The target is a type II toxin-antitoxin mRNA interferase toxin of the RelE/StbE family from Candidatus Gottesmanbacteria, possibly just one domain of it. The binder is a nanobody, numbered sequentially rather than by an antibody scheme.

Target sequence: MIIRYHKRFFKHFKQRIVSNLSLDRKYTKRLPLFLSDPKQALLNDHALHGDLEGYRSFSVTGDIRVVYRYEDENIKFYDIGTHNQVY

Starting nanobody: QVQLQESGGGLVQAGGSLRLSCAASGSILSIVIMGWYRQAPGKQRELVAAIFDIGETVYANSVKGRFTISRDNAANTVYLQMNSLKPEDTAVYYCNVLLQLSPNKYSAYWGQGTQVTVSS

Predicted starting complex, target first:
């Protein structure tokens, strides 16, 4: 499985996560857990609906989520931010 | 098992340059992200720079334009070129890598840290 990234993910990662010590640290801890087993309860991984039908999200911490989708046999990260920022 | 070997730290005068390196070795299927963090006394550890497997880089605002991260995929090694060093860059620098160890196992690893001291 290869991880792909939408340019929006990197734009918002740089703006929202890199500058925040707490959020960067939590992302660094959560990402390997998600990649190893997305079914873990703390990730709250679930399908999205409405305008984001066909996408999924997992929790980094508190209100911060990664929006992603499976594409062929790969995973693509589309956005990262608070609930209000990405939904 | 995985080992990280860091090198390149030391004492340098303000305005000088240093190059850090971190080589990952052991049973590694692939490398997802490599990067550098730093921690000054009394401060929290902070991201300095990271490079993703697709080549995208991110930098802390305080180091943009002065530091350059790069990687040698054949050697599983990440570098941090630090130019125009300031006393504020004084910290212990840690290599951090996100590795794939097997098809369904990913883990993050930290180096032991290397001291960088920038004198005025």
């Amino acid at each position: 499985m290869i991880i792909r990234y939408h340019k929006r993910f990197f734009k918002h990662f740089k703006q929202r996560i890199v500058s925040n010590l707490s959020l960067d640290r939590k992302y660094t801890k959560r990402l390997p857990l998600f990649l190893s087993d997305p079914k873990q309860a703390l990730l709250n991984d679930h399908a999205l609906h409405g305008d984001l039908e066909g996408y999924r999200s997992f929790s980094v911490t508190g209100d911060i989520r990664v929006v992603y989708r499976y594409e062929d046999e790969n995973i693509k990260f589309y956005d990262i931010g608070t609930h209000n920022q990405v939904y | 098992q995985v080992q990280l070997q860091e090198s390149g730290g030391g004492l340098v005068q303000a305005g000088g340059s240093l190059r850090l390196s971190c080589a990952a070795s052991g049973s590694i299927l692939s490398i997802v992200i490599m990067g550098w963090y730093r921690q000054a006394p009394g401060k929290q550890r902070e991201l300095v720079a990271a490079i993703f497997d697709i080549g995208e880089t991110v930098y802390a605002n305080s180091v943009k334009g002065r530091f350059t991260i790069s990687r040698d995929n054949a050697a599983n090694t990440v570098y941090l070129q630090m130019n125009s060093l300031k006393p504020e860059d004084t910290a212990v620098y840690y290599c951090n890598v996100l590795l794939q160890l097997s098809p369904n196992k990913y883990s993050a690893y930290w180096g032991q840290g290397t001291q960088v001291t920038v004198s005025s």

At the start, CDR2 residues Phe52, Ile54, Glu56 and Val58 cover target Tyr5, on a strand, and the helical Phe10, Phe13, Lys14 and Val18. In CDR3, Leu98 and Tyr106 lie against target Leu31, Pro32, Leu35 and Ser36. Framework residues Tyr37, Glu46 and Leu47 meet target Val18, Leu21, Asp24 and Thr28.

All structures and outcomes here are predicted by computer, and none has been measured. Each mutant is compared with the parent sequence, meaning the best design so far.

What does Tyr106Leu do in CDR3? The modelled interface deteriorates sharply. Tyrosine packs against target Pro32 and Leu35 and makes a backbone hydrogen bond to Ser36, whereas the mutant cannot be placed reliably on the target. Leucine is hydrophobic too, but it may lack the broad, flat face this surface needs.

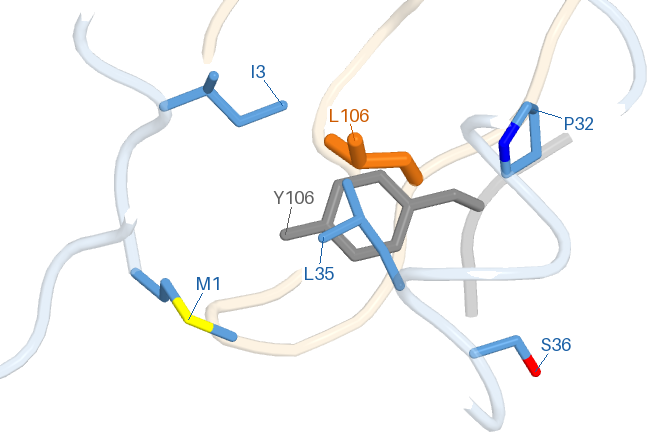
Tyr106Leu near target Pro32, Leu35 and Ser36, with the old side chain gray, the new one orange and target residues blue. In every panel, a dashed line is a polar contact in that particular model; the description keeps to bonds found in a majority of the models.

How does Ile33Asn fare in CDR1? The modelled interface deteriorates. Isoleucine only grazes target Leu31, and asparagine only grazes Tyr5 and Leu31. Farther away, binder Glu46 loses target Leu21 and binder Leu47 loses target Asp24, so the cost may be indirect.

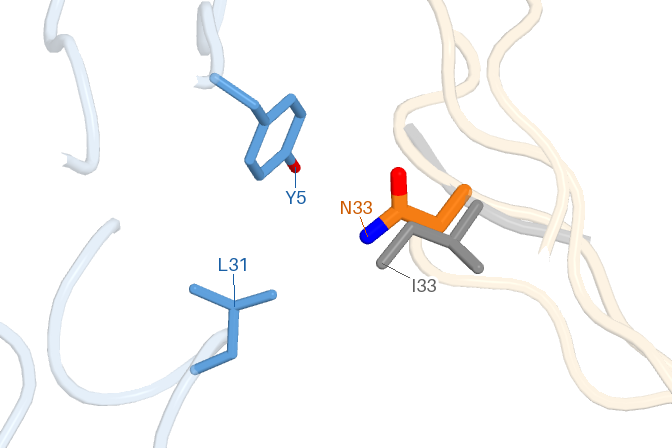
Ile33Asn with target Tyr5 and Leu31.

What follows from Phe52Leu in CDR2? A large deterioration of the modelled interface. Phenylalanine rests against the rings of target Tyr5 and Phe10, while leucine yields no trustworthy binding arrangement. A smaller, branched side chain probably fills this aromatic patch poorly.

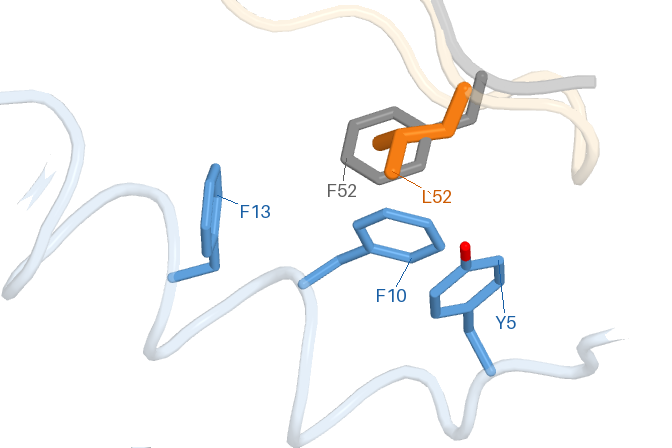
Phe52Leu laid onto the parent's pose, with target Tyr5, Phe10 and Phe13.

And Asp53Asn, one position along? The modelled interface improves. Aspartate merely brushes target Tyr5, but asparagine hydrogen-bonds to the backbone of target Ile3, and binder Val32 now packs against Ile3 too. The neutral amide can donate a hydrogen bond, which a charged carboxylate cannot, and that plausibly suits the strand. Asn53 enters the parent sequence.

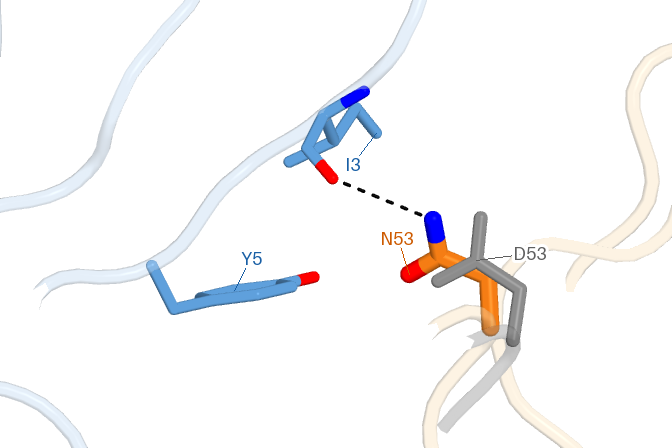
Asp53Asn with target Ile3 and Tyr5.

What happens with Phe52Trp? The modelled interface deteriorates. In the new parent, Phe52 packs against target Tyr5, Phe10 and Phe13. Tryptophan keeps those partners and adds a hydrogen bond to Tyr5, but binder Asn53 loses its bond to target Ile3. The bulkier ring may nudge its neighbor off the strand.

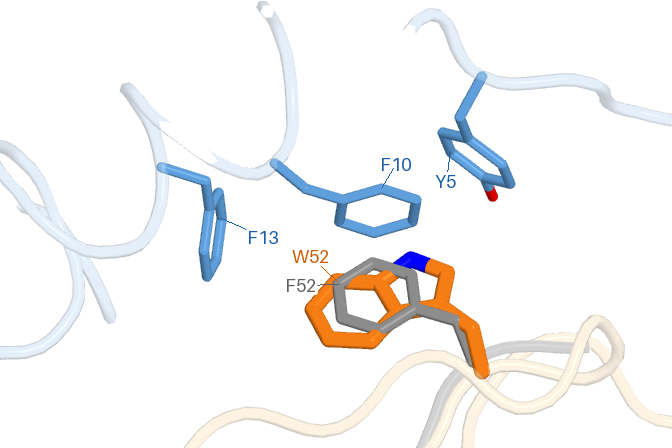
Phe52Trp with target Tyr5, Phe10 and Phe13.

How does the CDR3 pair Leu98Val/Tyr106Ile perform? Here the modelled interface deteriorates greatly. The parent's residues together cover target Leu31, Pro32 and Leu35, with a backbone bond to Ser36, and the mutant finds no dependable placement. Both replacements are smaller and may leave this patch underfilled, though their effects cannot be separated.

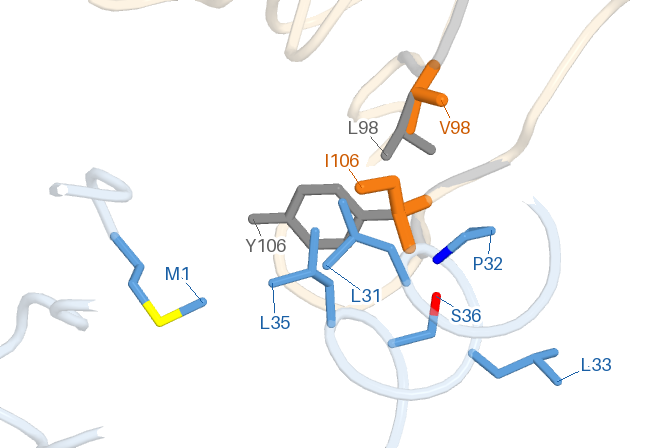
Leu98Val/Tyr106Ile laid onto the parent's pose, with target Leu31, Pro32, Leu35 and Ser36.

What comes of Ile33Val/Asn104Arg, spanning CDR1 and CDR3? The modelled interface deteriorates. Position 33 trades a faint touch on target Leu31 for faint ones on Pro32 and Ser36. Position 104, formerly just brushing Ser36, makes a backbone-to-backbone hydrogen bond with target Ile3, while binder Leu47 loses target Asp24. The new bond does not use arginine's side chain, and neither mutation can be blamed alone.

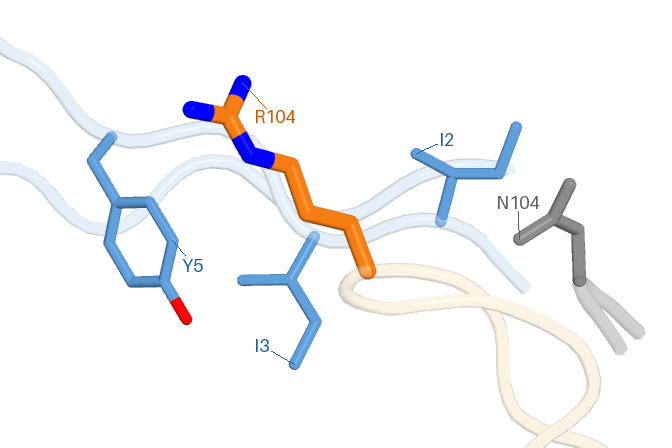
Asn104Arg with target Ile2, Ile3 and Tyr5, the parent laid onto the new pose.

What about Phe52Gln/Asn104Ser? The modelled interface deteriorates severely, and no convincing complex emerges. Asn104 hardly meets target Ser36, whereas Phe52 sits among target Tyr5, Phe10 and Phe13. A polar amide in that aromatic cluster is the likelier cause, although this pair does not isolate it.

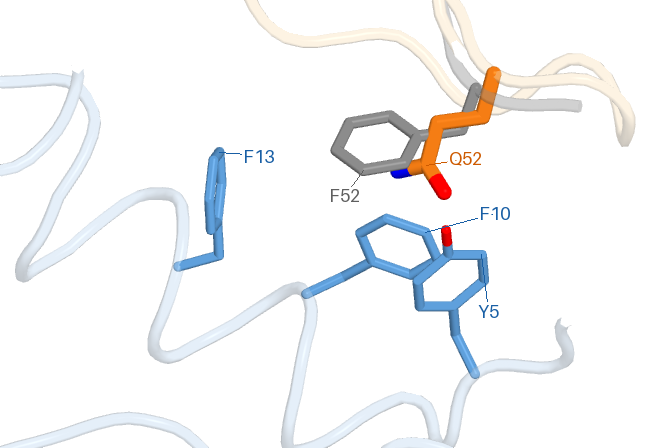
Phe52Gln laid onto the parent's pose, with target Tyr5, Phe10 and Phe13.

What is the effect of Asn53Met? A deterioration of the modelled interface. The hydrogen bond to the backbone of target Ile3 disappears, methionine finds no consistent partner, and the nanobody sits differently. Methionine has no amide to offer the strand, which may explain the shift.

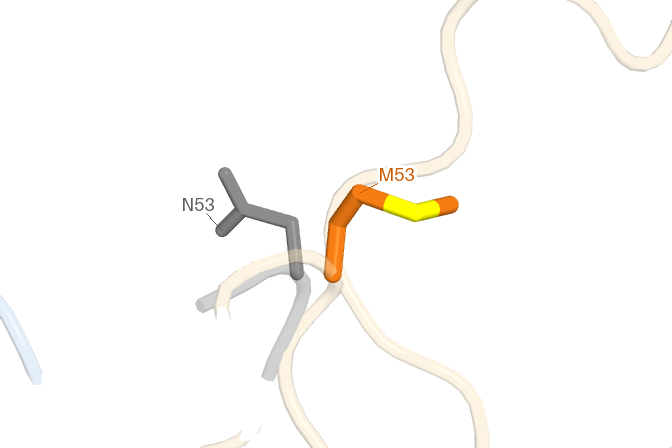
Asn53Met with the parent laid onto the new pose and no target residue near enough to draw.

Where does Phe52Gln/Tyr59Gly in CDR2 lead? The modelled interface deteriorates markedly. Glutamine packs against and hydrogen-bonds to target Tyr5 but gives up Phe10 and Phe13. Position 59 goes from skimming target Val18 to skimming Lys14. Binder Val58 gains target Phe10, yet binder Ile54 loses Tyr5 and Phe10, and binder Tyr37 stops packing against target Asp24. Lost aromatic packing could be responsible, as could the flexibility glycine brings.

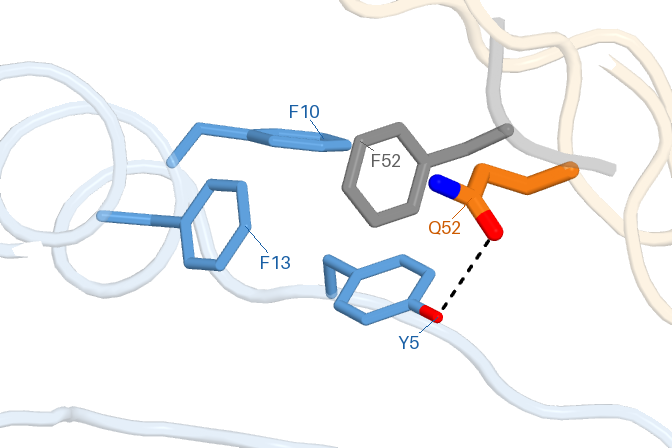
Phe52Gln with target Tyr5, Phe10 and Phe13.

How does Asn53Arg/Asn104His turn out? The modelled interface deteriorates, and the nanobody changes position. Arginine drops the hydrogen bond to target Ile3 and has no stable contact. Histidine replaces a glancing contact at target Ser36 with a backbone-to-backbone bond to Ile3. Reaching that strand from CDR3 apparently does not make up for the rest of the change.

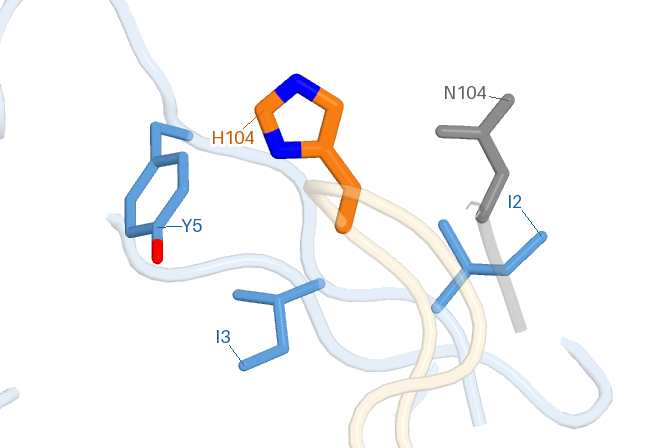
Asn104His with target Ile2, Ile3 and Tyr5, the parent laid onto the new pose.

What does Tyr106Phe change? The modelled interface stays about level. Phenylalanine preserves the packing against target Pro32 and Leu35 and the backbone bond to Ser36, and also reaches Met1. Set beside the leucine result, this suggests that the ring matters and the hydroxyl is dispensable. The parent keeps Tyr106.

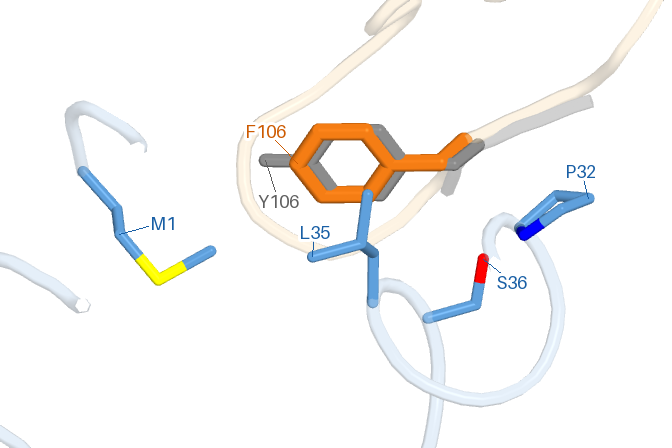
Tyr106Phe with target Met1, Pro32, Leu35 and Ser36.

And the CDR2 pair Phe52Tyr/Ile54Asp? The modelled interface is essentially no better or worse, but the pose is different. Both positions leave target Tyr5 and Phe10. Tyrosine packs against target Lys29 and Pro32 and hydrogen-bonds to the Lys29 backbone, while aspartate forms a salt bridge with that lysine. This says little about how either would suit the original site, and the parent stays.

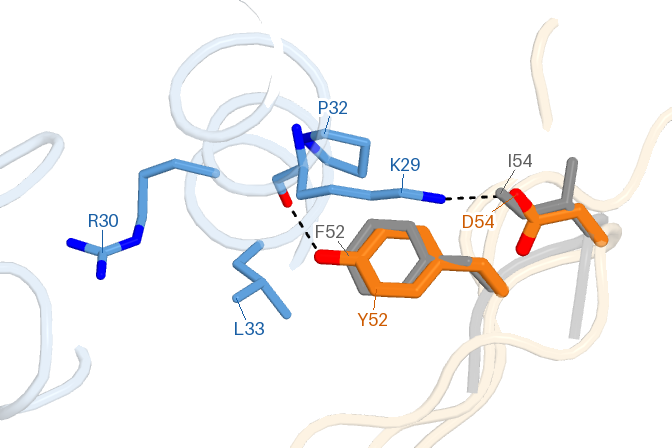
Phe52Tyr/Ile54Asp with target Lys29, Arg30, Pro32 and Leu33, the parent laid onto the new pose.

What does Ala108Asn do in CDR3? The modelled interface improves. Alanine scarcely reaches target Pro32, whereas asparagine hydrogen-bonds to the backbone of target Thr28. A short amide seems to turn an underused position into a polar anchor, and Asn108 is carried forward.

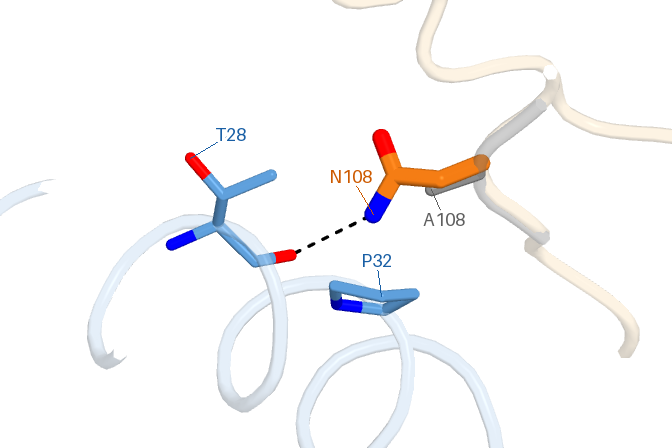
Ala108Asn with target Thr28 and Pro32.

How does Ile33Lys/Ile54Val fare across CDR1 and CDR2? It brings an improvement in the modelled interface. Position 33 moves its light touch from target Leu31 to Thr28, and valine packs against target Tyr5 and Phe10 just as isoleucine does. These contacts do not explain the gain, and neither mutation can take the credit alone. Both join the parent sequence.

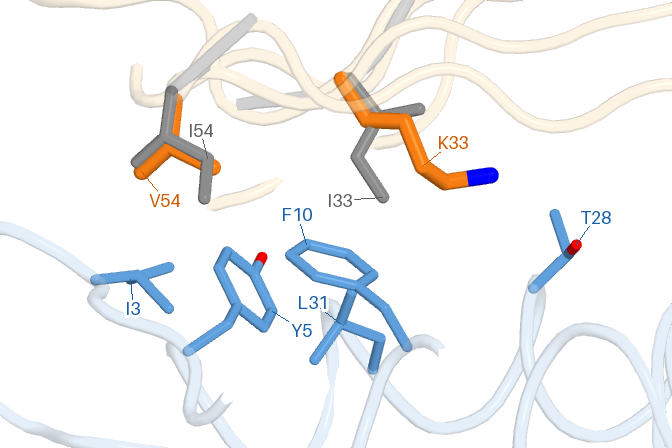
Ile33Lys/Ile54Val with target Ile3, Tyr5, Phe10, Thr28 and Leu31.

What happens on making Lys33His? The modelled interface deteriorates. A marginal contact with target Thr28 becomes a marginal one with Leu31, and binder Leu47 loses target Asp24. The same loss accompanies the asparagine and valine mutants, so position 33 may influence how the framework sits.

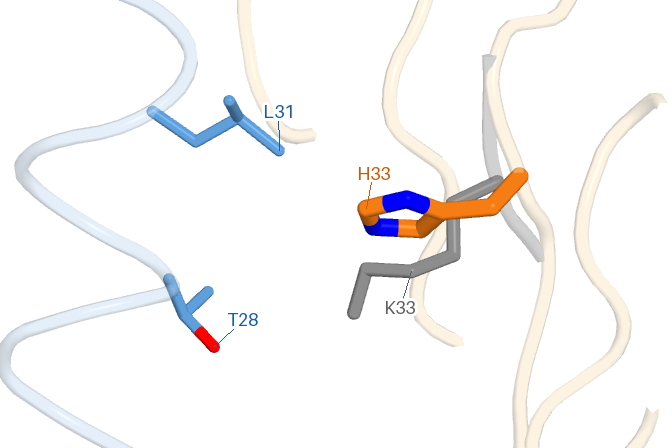
Lys33His with target Thr28 and Leu31.

What results from Asn53Glu? The modelled interface deteriorates. Glutamate only brushes target Ile3 instead of hydrogen-bonding to its backbone, and binder Val32 loses its packing there. This roughly reverses the gain from replacing aspartate, supporting the idea that the strand prefers a short, neutral donor.

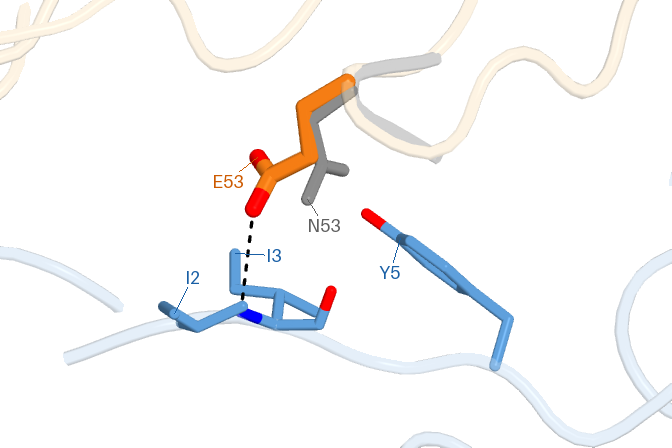
Asn53Glu with target Ile2, Ile3 and Tyr5.

How does Phe52Met perform? The modelled interface deteriorates. Methionine holds target Tyr5 and Phe13 but lets go of Phe10. Binder Gln44, Glu56 and Val58 pick up target Leu21, Tyr5 and Phe10 respectively, while binder Val32, Leu47 and Val54 lose target Ile3, Asp24 and Tyr5. A flexible chain seems to seat the surrounding residues less well than the phenyl ring.

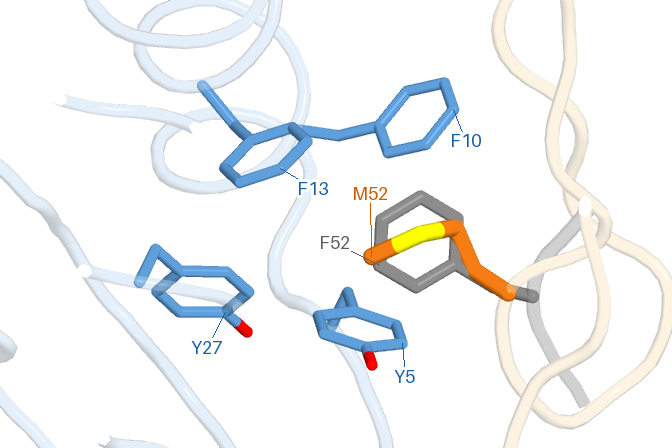
Phe52Met with target Tyr5, Phe10, Phe13 and Tyr27.

The best design overall carries Ile33Lys/Asp53Asn/Ile54Val/Ala108Asn. Its modelled interface is greatly improved over the start and is predicted with confidence.

Final nanobody: QVQLQESGGGLVQAGGSLRLSCAASGSILSIVKMGWYRQAPGKQRELVAAIFNVGETVYANSVKGRFTISRDNAANTVYLQMNSLKPEDTAVYYCNVLLQLSPNKYSNYWGQGTQVTVSS

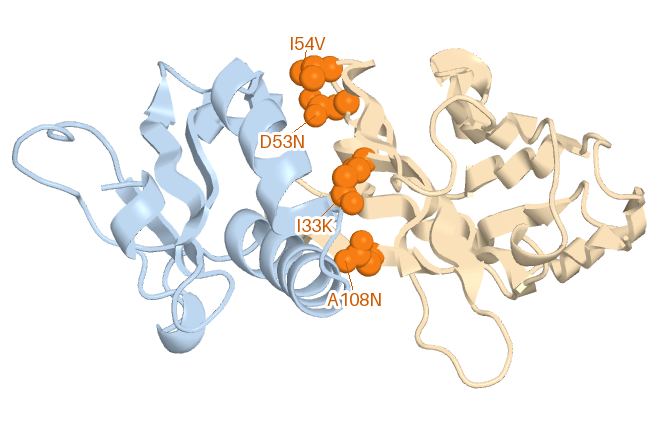
The whole final complex, with the target pale blue, the binder pale orange and side chains that differ from the start as orange spheres.

The predictions favor a binder that covers two hydrophobic patches on this target. At target Tyr5, Phe10 and Phe13, they favor phenylalanine at binder position 52, flanked by Val54 and Val58, with Glu56 forming a salt bridge to target Lys14. At target Leu31, Pro32 and Leu35, they favor binder Leu98 and an aromatic ring at 106, either tyrosine or phenylalanine.

Around these patches, they favor asparagines at binder positions 53 and 108, bonding to the backbones of target Ile3 and Thr28, with binder Val32 against Ile3 and Leu35. Framework Tyr37 hydrogen-bonds to target Asp24 and Thr28, while Glu46 and Leu47 cover target Val18, Leu21 and Asp24. Lysine is preferred to histidine at binder position 33, for unclear reasons.

The predictions argue against aliphatic replacements for the rings at 52 and 106, tryptophan or probably glutamine at 52, and acidic or long side chains at 53. They also caution against judging a mutation by one new hydrogen bond when established contacts are lost alongside it.